# Side-chain changes in a minibinder against Methanobrevibacter VapC

A tyrosine on one helix of the target offers a binder both an aromatic ring to lean on and a hydroxyl for hydrogen bonding. It belongs to a largely hydrophobic site, bordered by acidic residues, on the tRNA(fMet)-specific endonuclease VapC from Methanobrevibacter. All structures and binding effects described here are computed predictions, not experimental measurements.

Target sequence: MIFLETSFIINFHVLKIQNHERSKEIWEDIEDKEMAISEMVIYETLTVLRKLNQNNKKLKEVHDFLVNSQNIKVFEDVIYYEKALKETFINPVGFFDNLSHVVMLANSIKEIASFDKDFDIFEDIKRIY

Starting binder, 63 residues: QTEAERLMGSGSPELQVIFFRMALAKGVFKRETAEELLAGYRASDNPDYQEIARMIEEYLARQ

Predicted complex (target, then binder):
Amino acid sequence: MIFLETSFIINFHVLKIQNHERSKEIWEDIEDKEMAISEMVIYETLTVLRKLNQNNKKLKEVHDFLVNSQNIKVFEDVIYYEKALKETFINPVGFFDNLSHVVMLANSIKEIASFDKDFDIFEDIKRIY
Amino acid sequence: QTEAERLMGSGSPELQVIFFRMALAKGVFKRETAEELLAGYRASDNPDYQEIARMIEEYLARQ
């Protein structure tokens, strides 16, 4: 199972962004696998798309892709607040990165599709980039 | 560094508002934790952090 992180999702859906072509290559390798996303990553993706001046039709298309794809599982994450905050005091990455890591651990997810190097701090997961 | 200060440093204020809306609705915070977070967010003049403080105040009032 592969966790989809915001930077991957944005690069896959936005044509004129630096890692778009690489994200398409990654998608070809992973699209037939079980994938995972968390609720806060969905909301983060939508806020970033709006900041990139994407229209409401695009936001809806990306949202529906994430929540309606049969091989993408949506995991609840805010229930892990205490565990993620404890990790944030230890790991020099932000709370939301630690929250995603805690979700991955709780569900035995060992791979993350992401262009964010901050996830390299976690020795128990592999970043696909 | 307090819990509020750590959260304030970790992501956009907009994303933090969304996080607190969901977390408060699900009741994930103990009362003591919510009171500490309120104190931290209330101390800022940032409009999003003031909105978070208001949401925590409403949550505590319903307890």
């Amino acid at each position: 199972m592969i966790f989809l992180e915001t930077s991957f999702i944005i690069n896959f859906h936005v044509l004129k962004i630096q890692n778009h072509e690489r994200s398409k290559e990654i998608w070809e390798d992973i699209e037939d696998k079980e994938m995972a996303i968390s609720e806060m990553v969905i909301y983060e993706t939508l806020t970033v798309l709006r900041k990139l001046n994407q229209n409401n039709k695009k936001l809806k298309e990306v949202h529906d892709f994430l929540v309606n794809s049969q091989n993408i599982k949506v995991f609840e994450d805010v229930i892990y607040y205490e565990k993620a905050l404890k990790e944030t005091f230890i790991n020099p990455v932000g709370f939301f990165d630690n929250l995603s890591h805690v979700v991955m651990l709780a569900n035995s997810i060992k791979e993350i599709a992401s262009f964010d190097k901050d996830f390299d701090i976690f020795e128990d997961i592999k970043r696909i980039y | 560094q307090t819990e509020a200060e750590r959260l304030m440093g970790s992501g956009s204020p907009e994303l933090q508002v969304i996080f607190f809306r969901m977390a408060l609705a699900k009741g994930v915070f103990k009362r003591e934790t919510a009171e500490e977070l309120l104190a931290g967010y209330r101390a800022s003049d940032n409009p999003d952090y003031q909105e978070i403080a208001r949401m925590i105040e409403e949550y505590l009032a319903r307890q």

That tyrosine is target Y81. The binder's first helix lies against target L85, T88, F89 and F95, its second covers target M40, Y43, V78 and F96, and the following loop and third helix meet Y81. Each round alters the parent sequence, meaning the best design so far, and is judged against it.

## Round 1: L15W and K30Y

Binder L15, in helix 2, nestles among target M40, Y43, E44 and F96, while loop residue K30 grazes target E82. Changing both is expected to hurt severely. No reliable binding arrangement emerges, possibly because tryptophan is too large for the space leucine fills.

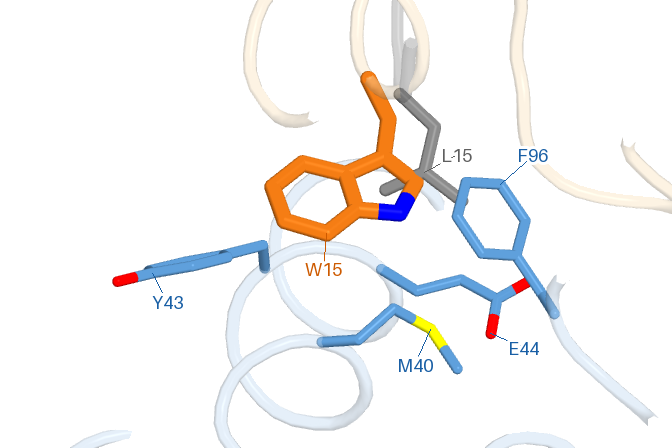
L15W beside target M40, Y43, E44 and F96, with the old side chain in gray, the new in orange and target residues in blue. These views use one predicted model apiece and draw its polar contacts as dashes; the text counts only contacts that most of the models share.

## Round 2: K26Y and L37M

In helix 2, binder K26 forms salt bridges with target E39 and E76; in helix 3, L37 just reaches target Y81. The pair is expected to hurt. Binder M37 gains contact with target Y81, E82 and L85, but Y26 only brushes target V78 and the binder shifts. The lost charge pairing may outweigh the added packing.

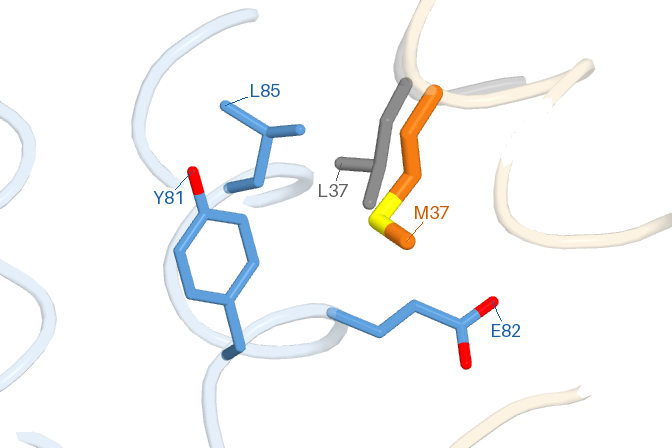
L37M near target Y81, E82 and L85, with the old binder laid onto the new pose.

## Round 3: T2Y and G11D

Binder loop residues T2 and G11 make only glancing contact, with target F89 and F96 respectively. Their replacement is expected to hurt greatly, and the complex cannot be modelled with confidence. Such faint contacts do not explain this, though the loop may need glycine's flexibility.

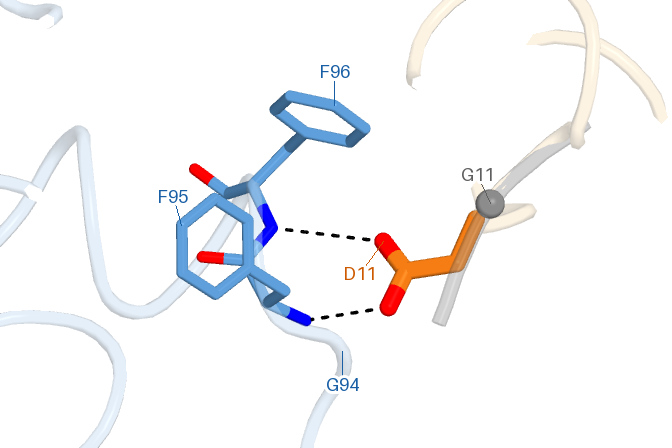
G11D beside target G94, F95 and F96.

## Round 4: L7F and T33I

Binder L7, in helix 1, rests on target F95, and T33, in helix 3, on target Y81. These changes are expected to help, and both enter the parent sequence.

Binder F7 stays against F95, while I33 reaches target E82 as well as Y81. That tyrosine now hydrogen-bonds to the binder backbone at V28 and K30 instead of to binder E3. Larger nonpolar side chains plausibly seat the binder better, although the two contributions cannot be separated.

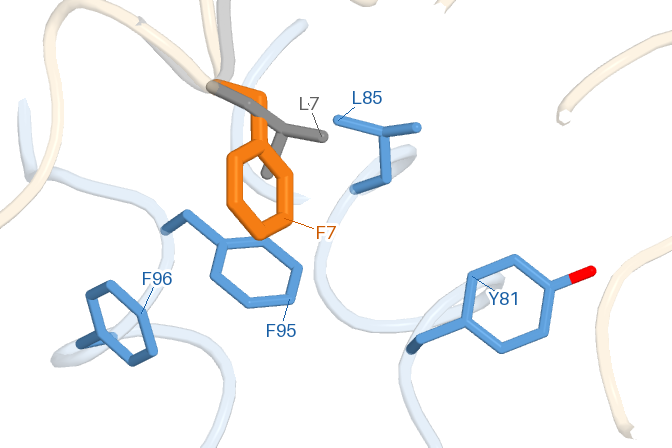
L7F among target Y81, L85, F95 and F96.

## Round 5: E14Y and K30M

In the new parent sequence, E14 of helix 2 touches target T47 and pairs with target R50, while K30 pairs with target E82. The changes are expected to hurt badly. The model finds no dependable placement, perhaps because neither neutral replacement can keep its salt bridge.

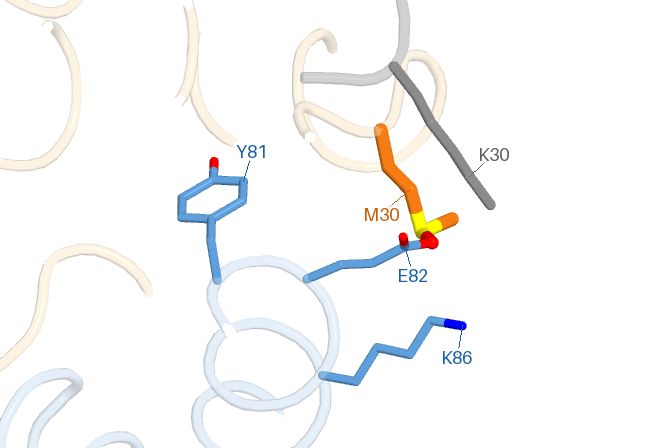
K30M near target Y81, E82 and K86.

## Round 6: I18V and F19L

Both positions lie in binder helix 2, where I18 contacts target M40 and Y43, and F19 sits among target M40, V78, Y81, F95 and F96. Shrinking them is expected to hurt greatly. No convincing complex results, which suggests that the smaller side chains underfill the site's hydrophobic centre.

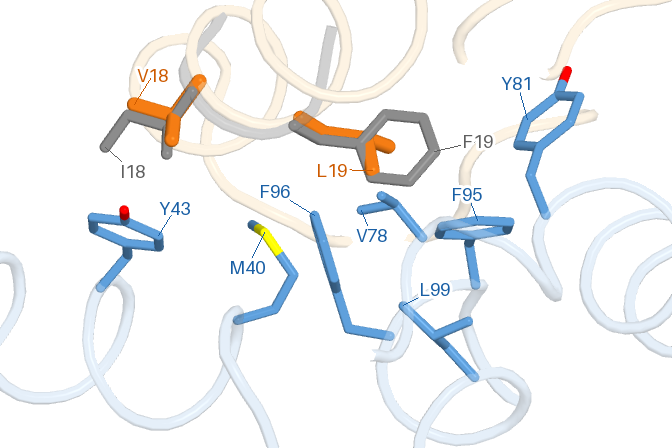
F19L and I18V with target M40, Y43, V78, Y81, F95, F96 and L99.

## Round 7: G11Y and K26N

Binder G11 skims target F96, and K26 lies against target V78 while forming a salt bridge with target E76. This combination is expected to hurt severely, leaving the binder's position uncertain. Asparagine lacks lysine's charge and reach, and tyrosine, like aspartate earlier, may strain the glycine loop.

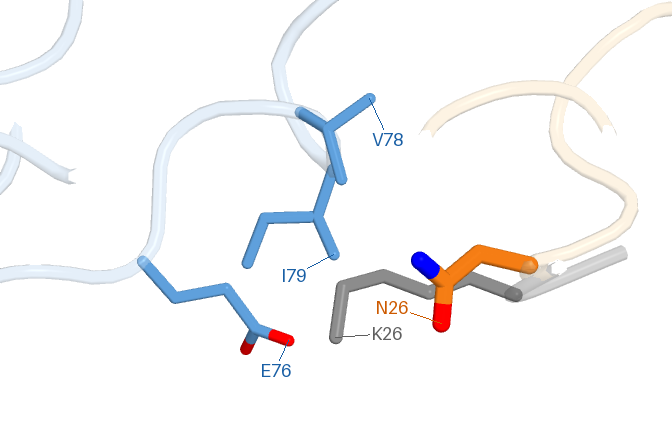
K26N beside target E76, V78 and I79.

## Round 8: R6Q and F19L

Binder R6, in helix 1, runs along target T88 and F89 and hydrogen-bonds to the T88 backbone; F19 occupies the hydrophobic centre. Together the changes are expected to hurt a great deal. Again no trustworthy pose is found. Suspicion falls on the recurring F19L, although glutamine may also be too short to replace arginine.

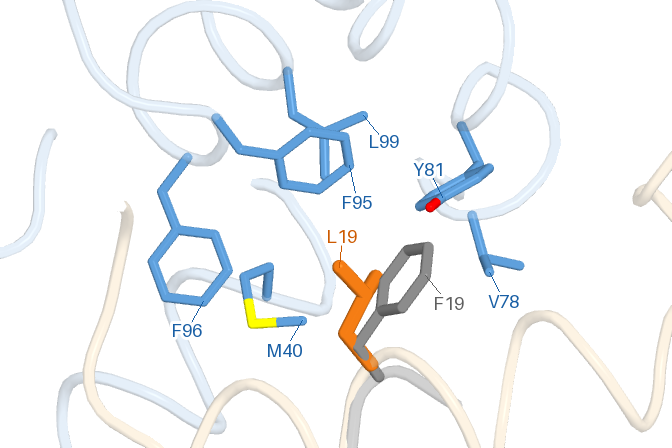
F19L among target M40, V78, Y81, F95, F96 and L99.

## Round 9: S10Y and V28I

These binder loop residues both make hydrogen bonds, S10 to the backbone of target F95 and V28 through its own backbone to target Y81. Enlarging them is expected to hurt sharply. The binder has no well-defined placement, conceivably because tyrosine cannot fit where serine closely approaches the target's main chain.

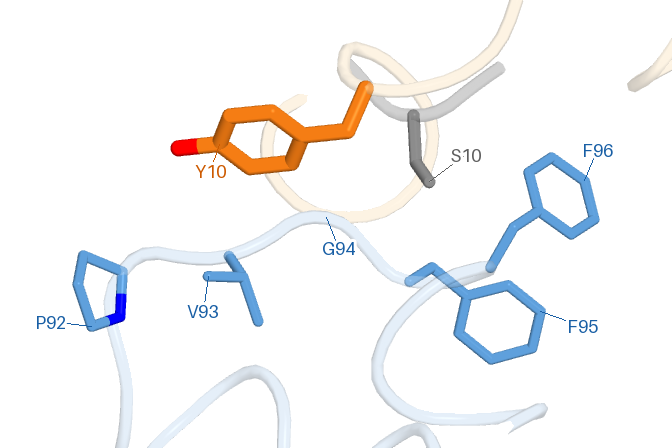
S10Y beside target P92, V93, G94, F95 and F96.

## Round 10: T2I and K30Y

Binder T2 lightly touches target F89, while K30 holds its salt bridge to target E82 and its backbone hydrogen bond to Y81. The changes are expected to hurt. I2 makes no lasting contact, and Y30 lies against target Y81, E82 and L85 without either polar interaction, apparently a poor trade. Because a pose survives with Y30 here, L15W is the likelier cause of the larger loss in round 1, though the parent sequences differ.

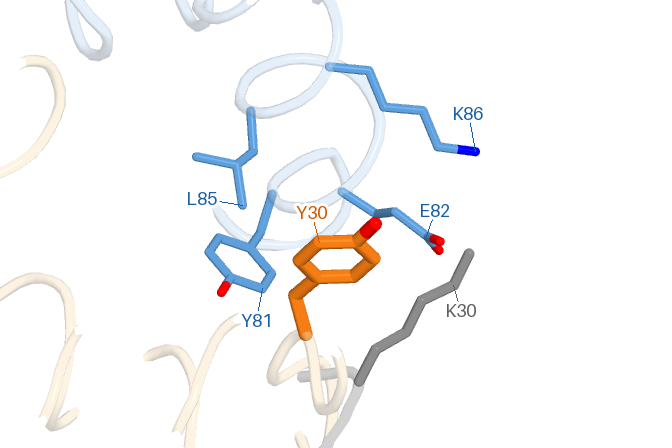
K30Y near target Y81, E82, L85 and K86, with the old binder laid onto the new pose.

## Round 11: F19L and K26H

Binder F19 contacts the cluster around target F95 and F96, and K26 pairs with target E76. Replacing them is expected to hurt heavily, and no reliable complex is predicted. Every pairing with F19L has ended this way, implying a need for the ring, though a mostly neutral histidine probably also forfeits the salt bridge.

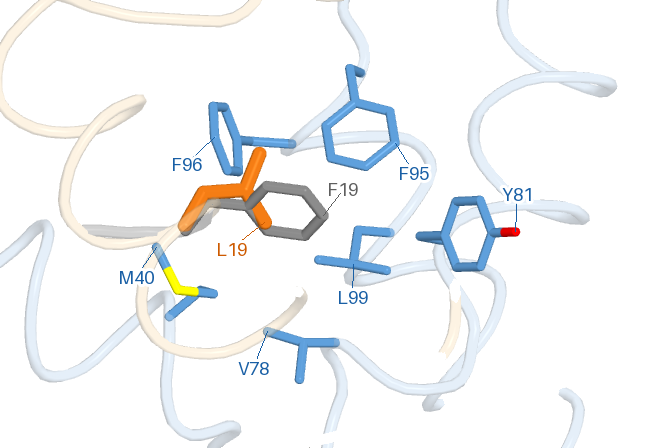
F19L laid onto the earlier design's pose, among target M40, V78, Y81, F95, F96 and L99.

## Round 12: R6F and M22F

Binder R6 bonds to the backbone of target T88, and M22, in helix 2, lies against target E39, Y43 and V78. Phenylalanine at both is expected to hurt greatly. F6 retains only target F89, F22 loses E39, and the binder loop's hydrogen bonds to target Y81 disappear. Rigid nonpolar rings seem ill suited to these partly polar surroundings.

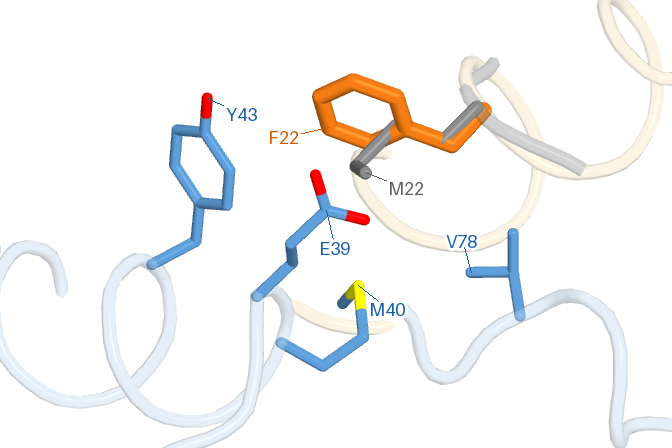
M22F beside target E39, M40, Y43 and V78.

## Round 13: E3L and M22R

In helix 1, binder E3 leans on target L85 and F89, while M22 borders target E39, Y43 and V78. This pair is expected to help and is carried into the parent sequence.

L3 keeps the same neighbours, whose nonpolar character should suit leucine. R22 preserves methionine's contacts, adds target M40, and forms salt bridges with target E39 and D77. Arginine's long stem can cross a hydrophobic surface and deliver charge to its acidic rim, a likely benefit, although neither change is tested alone.

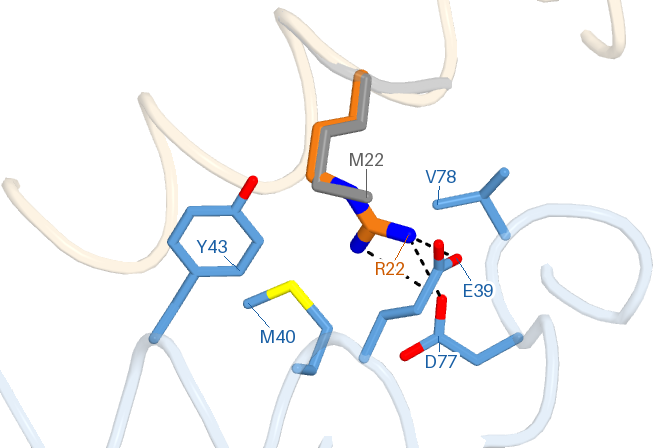
M22R among target E39, M40, Y43, D77 and V78.

## Round 14: F19Y and F29D

Binder F19 now contacts target M40, V78, F95, F96 and L99, and loop residue F29 rests on target Y81. The changes are expected to hurt severely. Both new residues keep those neighbours, but binder I18 and R22 lose target M40, and V28 loses target I79. Burying a hydroxyl and exchanging a ring for a carboxylate could each be costly.

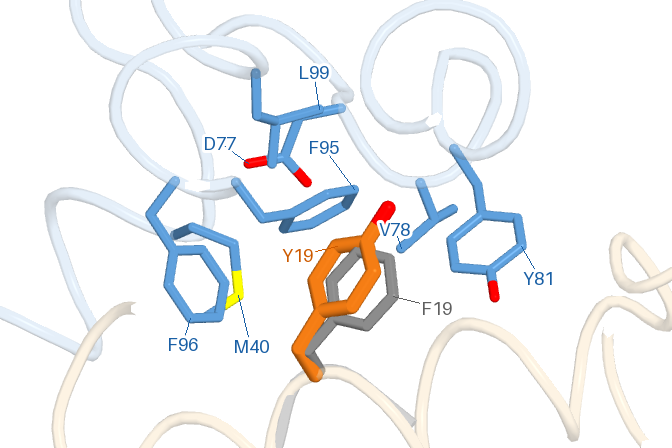
F19Y with target M40, D77, V78, Y81, F95, F96 and L99.

## Round 15: Q16N and Y41F

Binder Q16, in helix 2, only grazes target F96, and Y41, in helix 3, has no persistent target contact. Together the changes are expected to help, so the parent sequence takes both.

N16 settles against F96, while F41 still makes no steady contact. Elsewhere, binder R6 gains a hydrogen bond to target T88, F19 regains target Y81, and V28 meets target V78. The shorter amide may fit more closely, or F41 may act indirectly through the binder's fold.

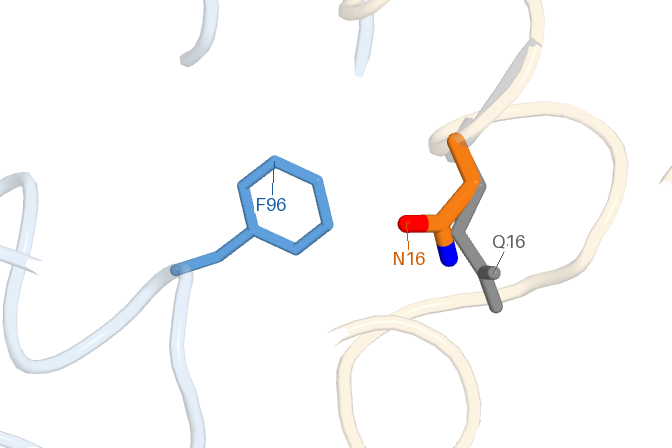
Q16N beside target F96.

## Round 16: R6E and I18E

Binder R6 spans target L85, T88 and F89, hydrogen-bonding to T88, and I18 touches target Y43. Introducing glutamates is expected to hurt. E6 keeps only F89; E18 remains on Y43, but binder R22 loses target M40. The missing hydrogen bonds, and added negative charge near an acidic site, are plausible causes.

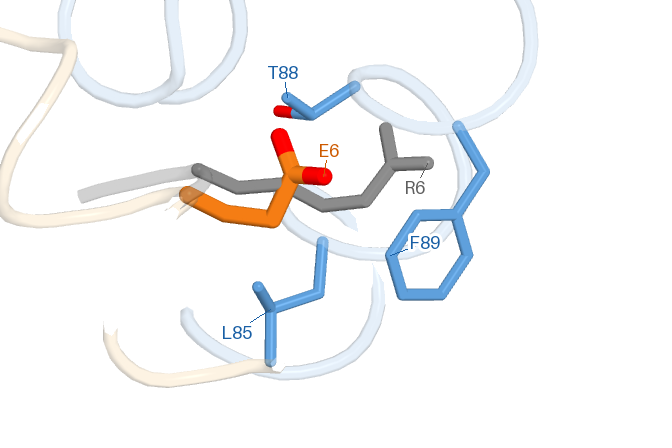
R6E near target L85, T88 and F89.

## Round 17: S10M and V28L

Binder S10 hydrogen-bonds to the backbone of target F95 and F96, and V28 contacts target V78, I79 and Y81. These changes are expected to hurt badly. L28 keeps its neighbours and adds a backbone hydrogen bond to Y81. M10, however, loses serine's bonds and reaches target T88, whose backbone bond to binder R6 disappears. As with tyrosine, bulk at position 10 is the likelier problem.

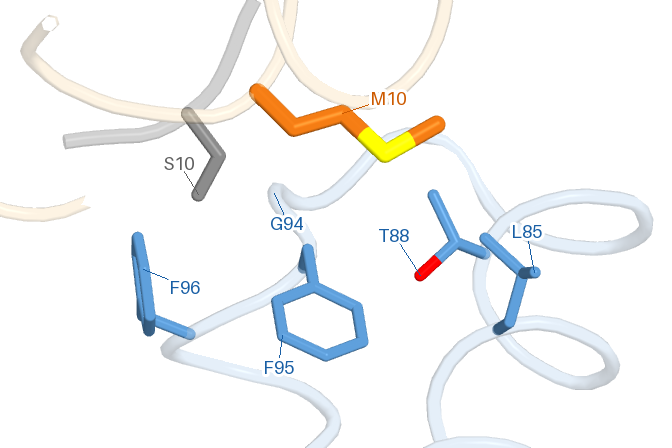
S10M among target L85, T88, G94, F95 and F96.

## Round 18: I18A and K26Y

Binder I18 lies on target Y43, and K26 pairs with target E76. The combination is expected to hurt. A18 still touches Y43, and Y26 hydrogen-bonds to E76 while contacting target V78 and I79, but binder E14 and R22 lose target T47 and M40 respectively. A neutral hydrogen bond may not replace the salt bridge, and alanine offers less packing surface.

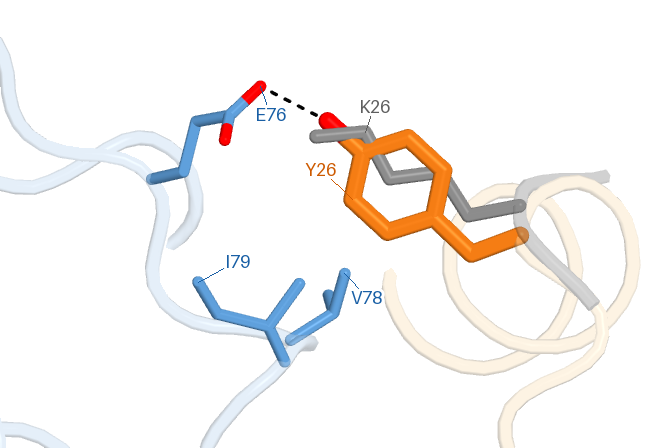
K26Y beside target E76, V78 and I79.

## The resulting design: E3L, L7F, Q16N, M22R, T33I and Y41F

The best design comes from round 15. Relative to the start, its accumulated changes are expected to help greatly, and its interface is predicted with confidence.

Final sequence: QTLAERFMGSGSPELNVIFFRRALAKGVFKREIAEELLAGFRASDNPDYQEIARMIEEYLARQ

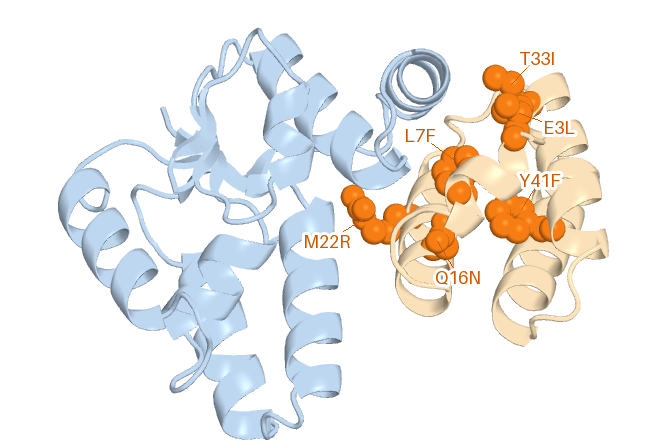
The final complex, with the target in pale blue, the binder in pale orange and side chains that differ from the start as orange spheres.

## What the target favors

The predictions favor a closely fitted hydrophobic face on binder helix 2, with L15, I18 and especially F19 covering the patch formed by target M40, Y43, V78, F95 and F96. Around it they favor long, positive side chains: binder R22 for target E39 and D77, K26 for target E76, and K30 for target E82, with R6 hydrogen-bonding to target T88.

Nonpolar binder L3 and F7 suit target F89, L85 and F95, while binder V28, F29 and I33 gather around target Y81. Near the target's G94–F96 stretch, the favored binder residues are compact: S10, G11 and N16.

Because changes come in pairs, individual preferences remain inferences. With that caution, the predictions argue against enlarging binder positions 10, 11 or 15, placing leucine or tyrosine at 19, shrinking 18, putting acids at 6, 18 or 29, and trading salt bridges for neutral packing.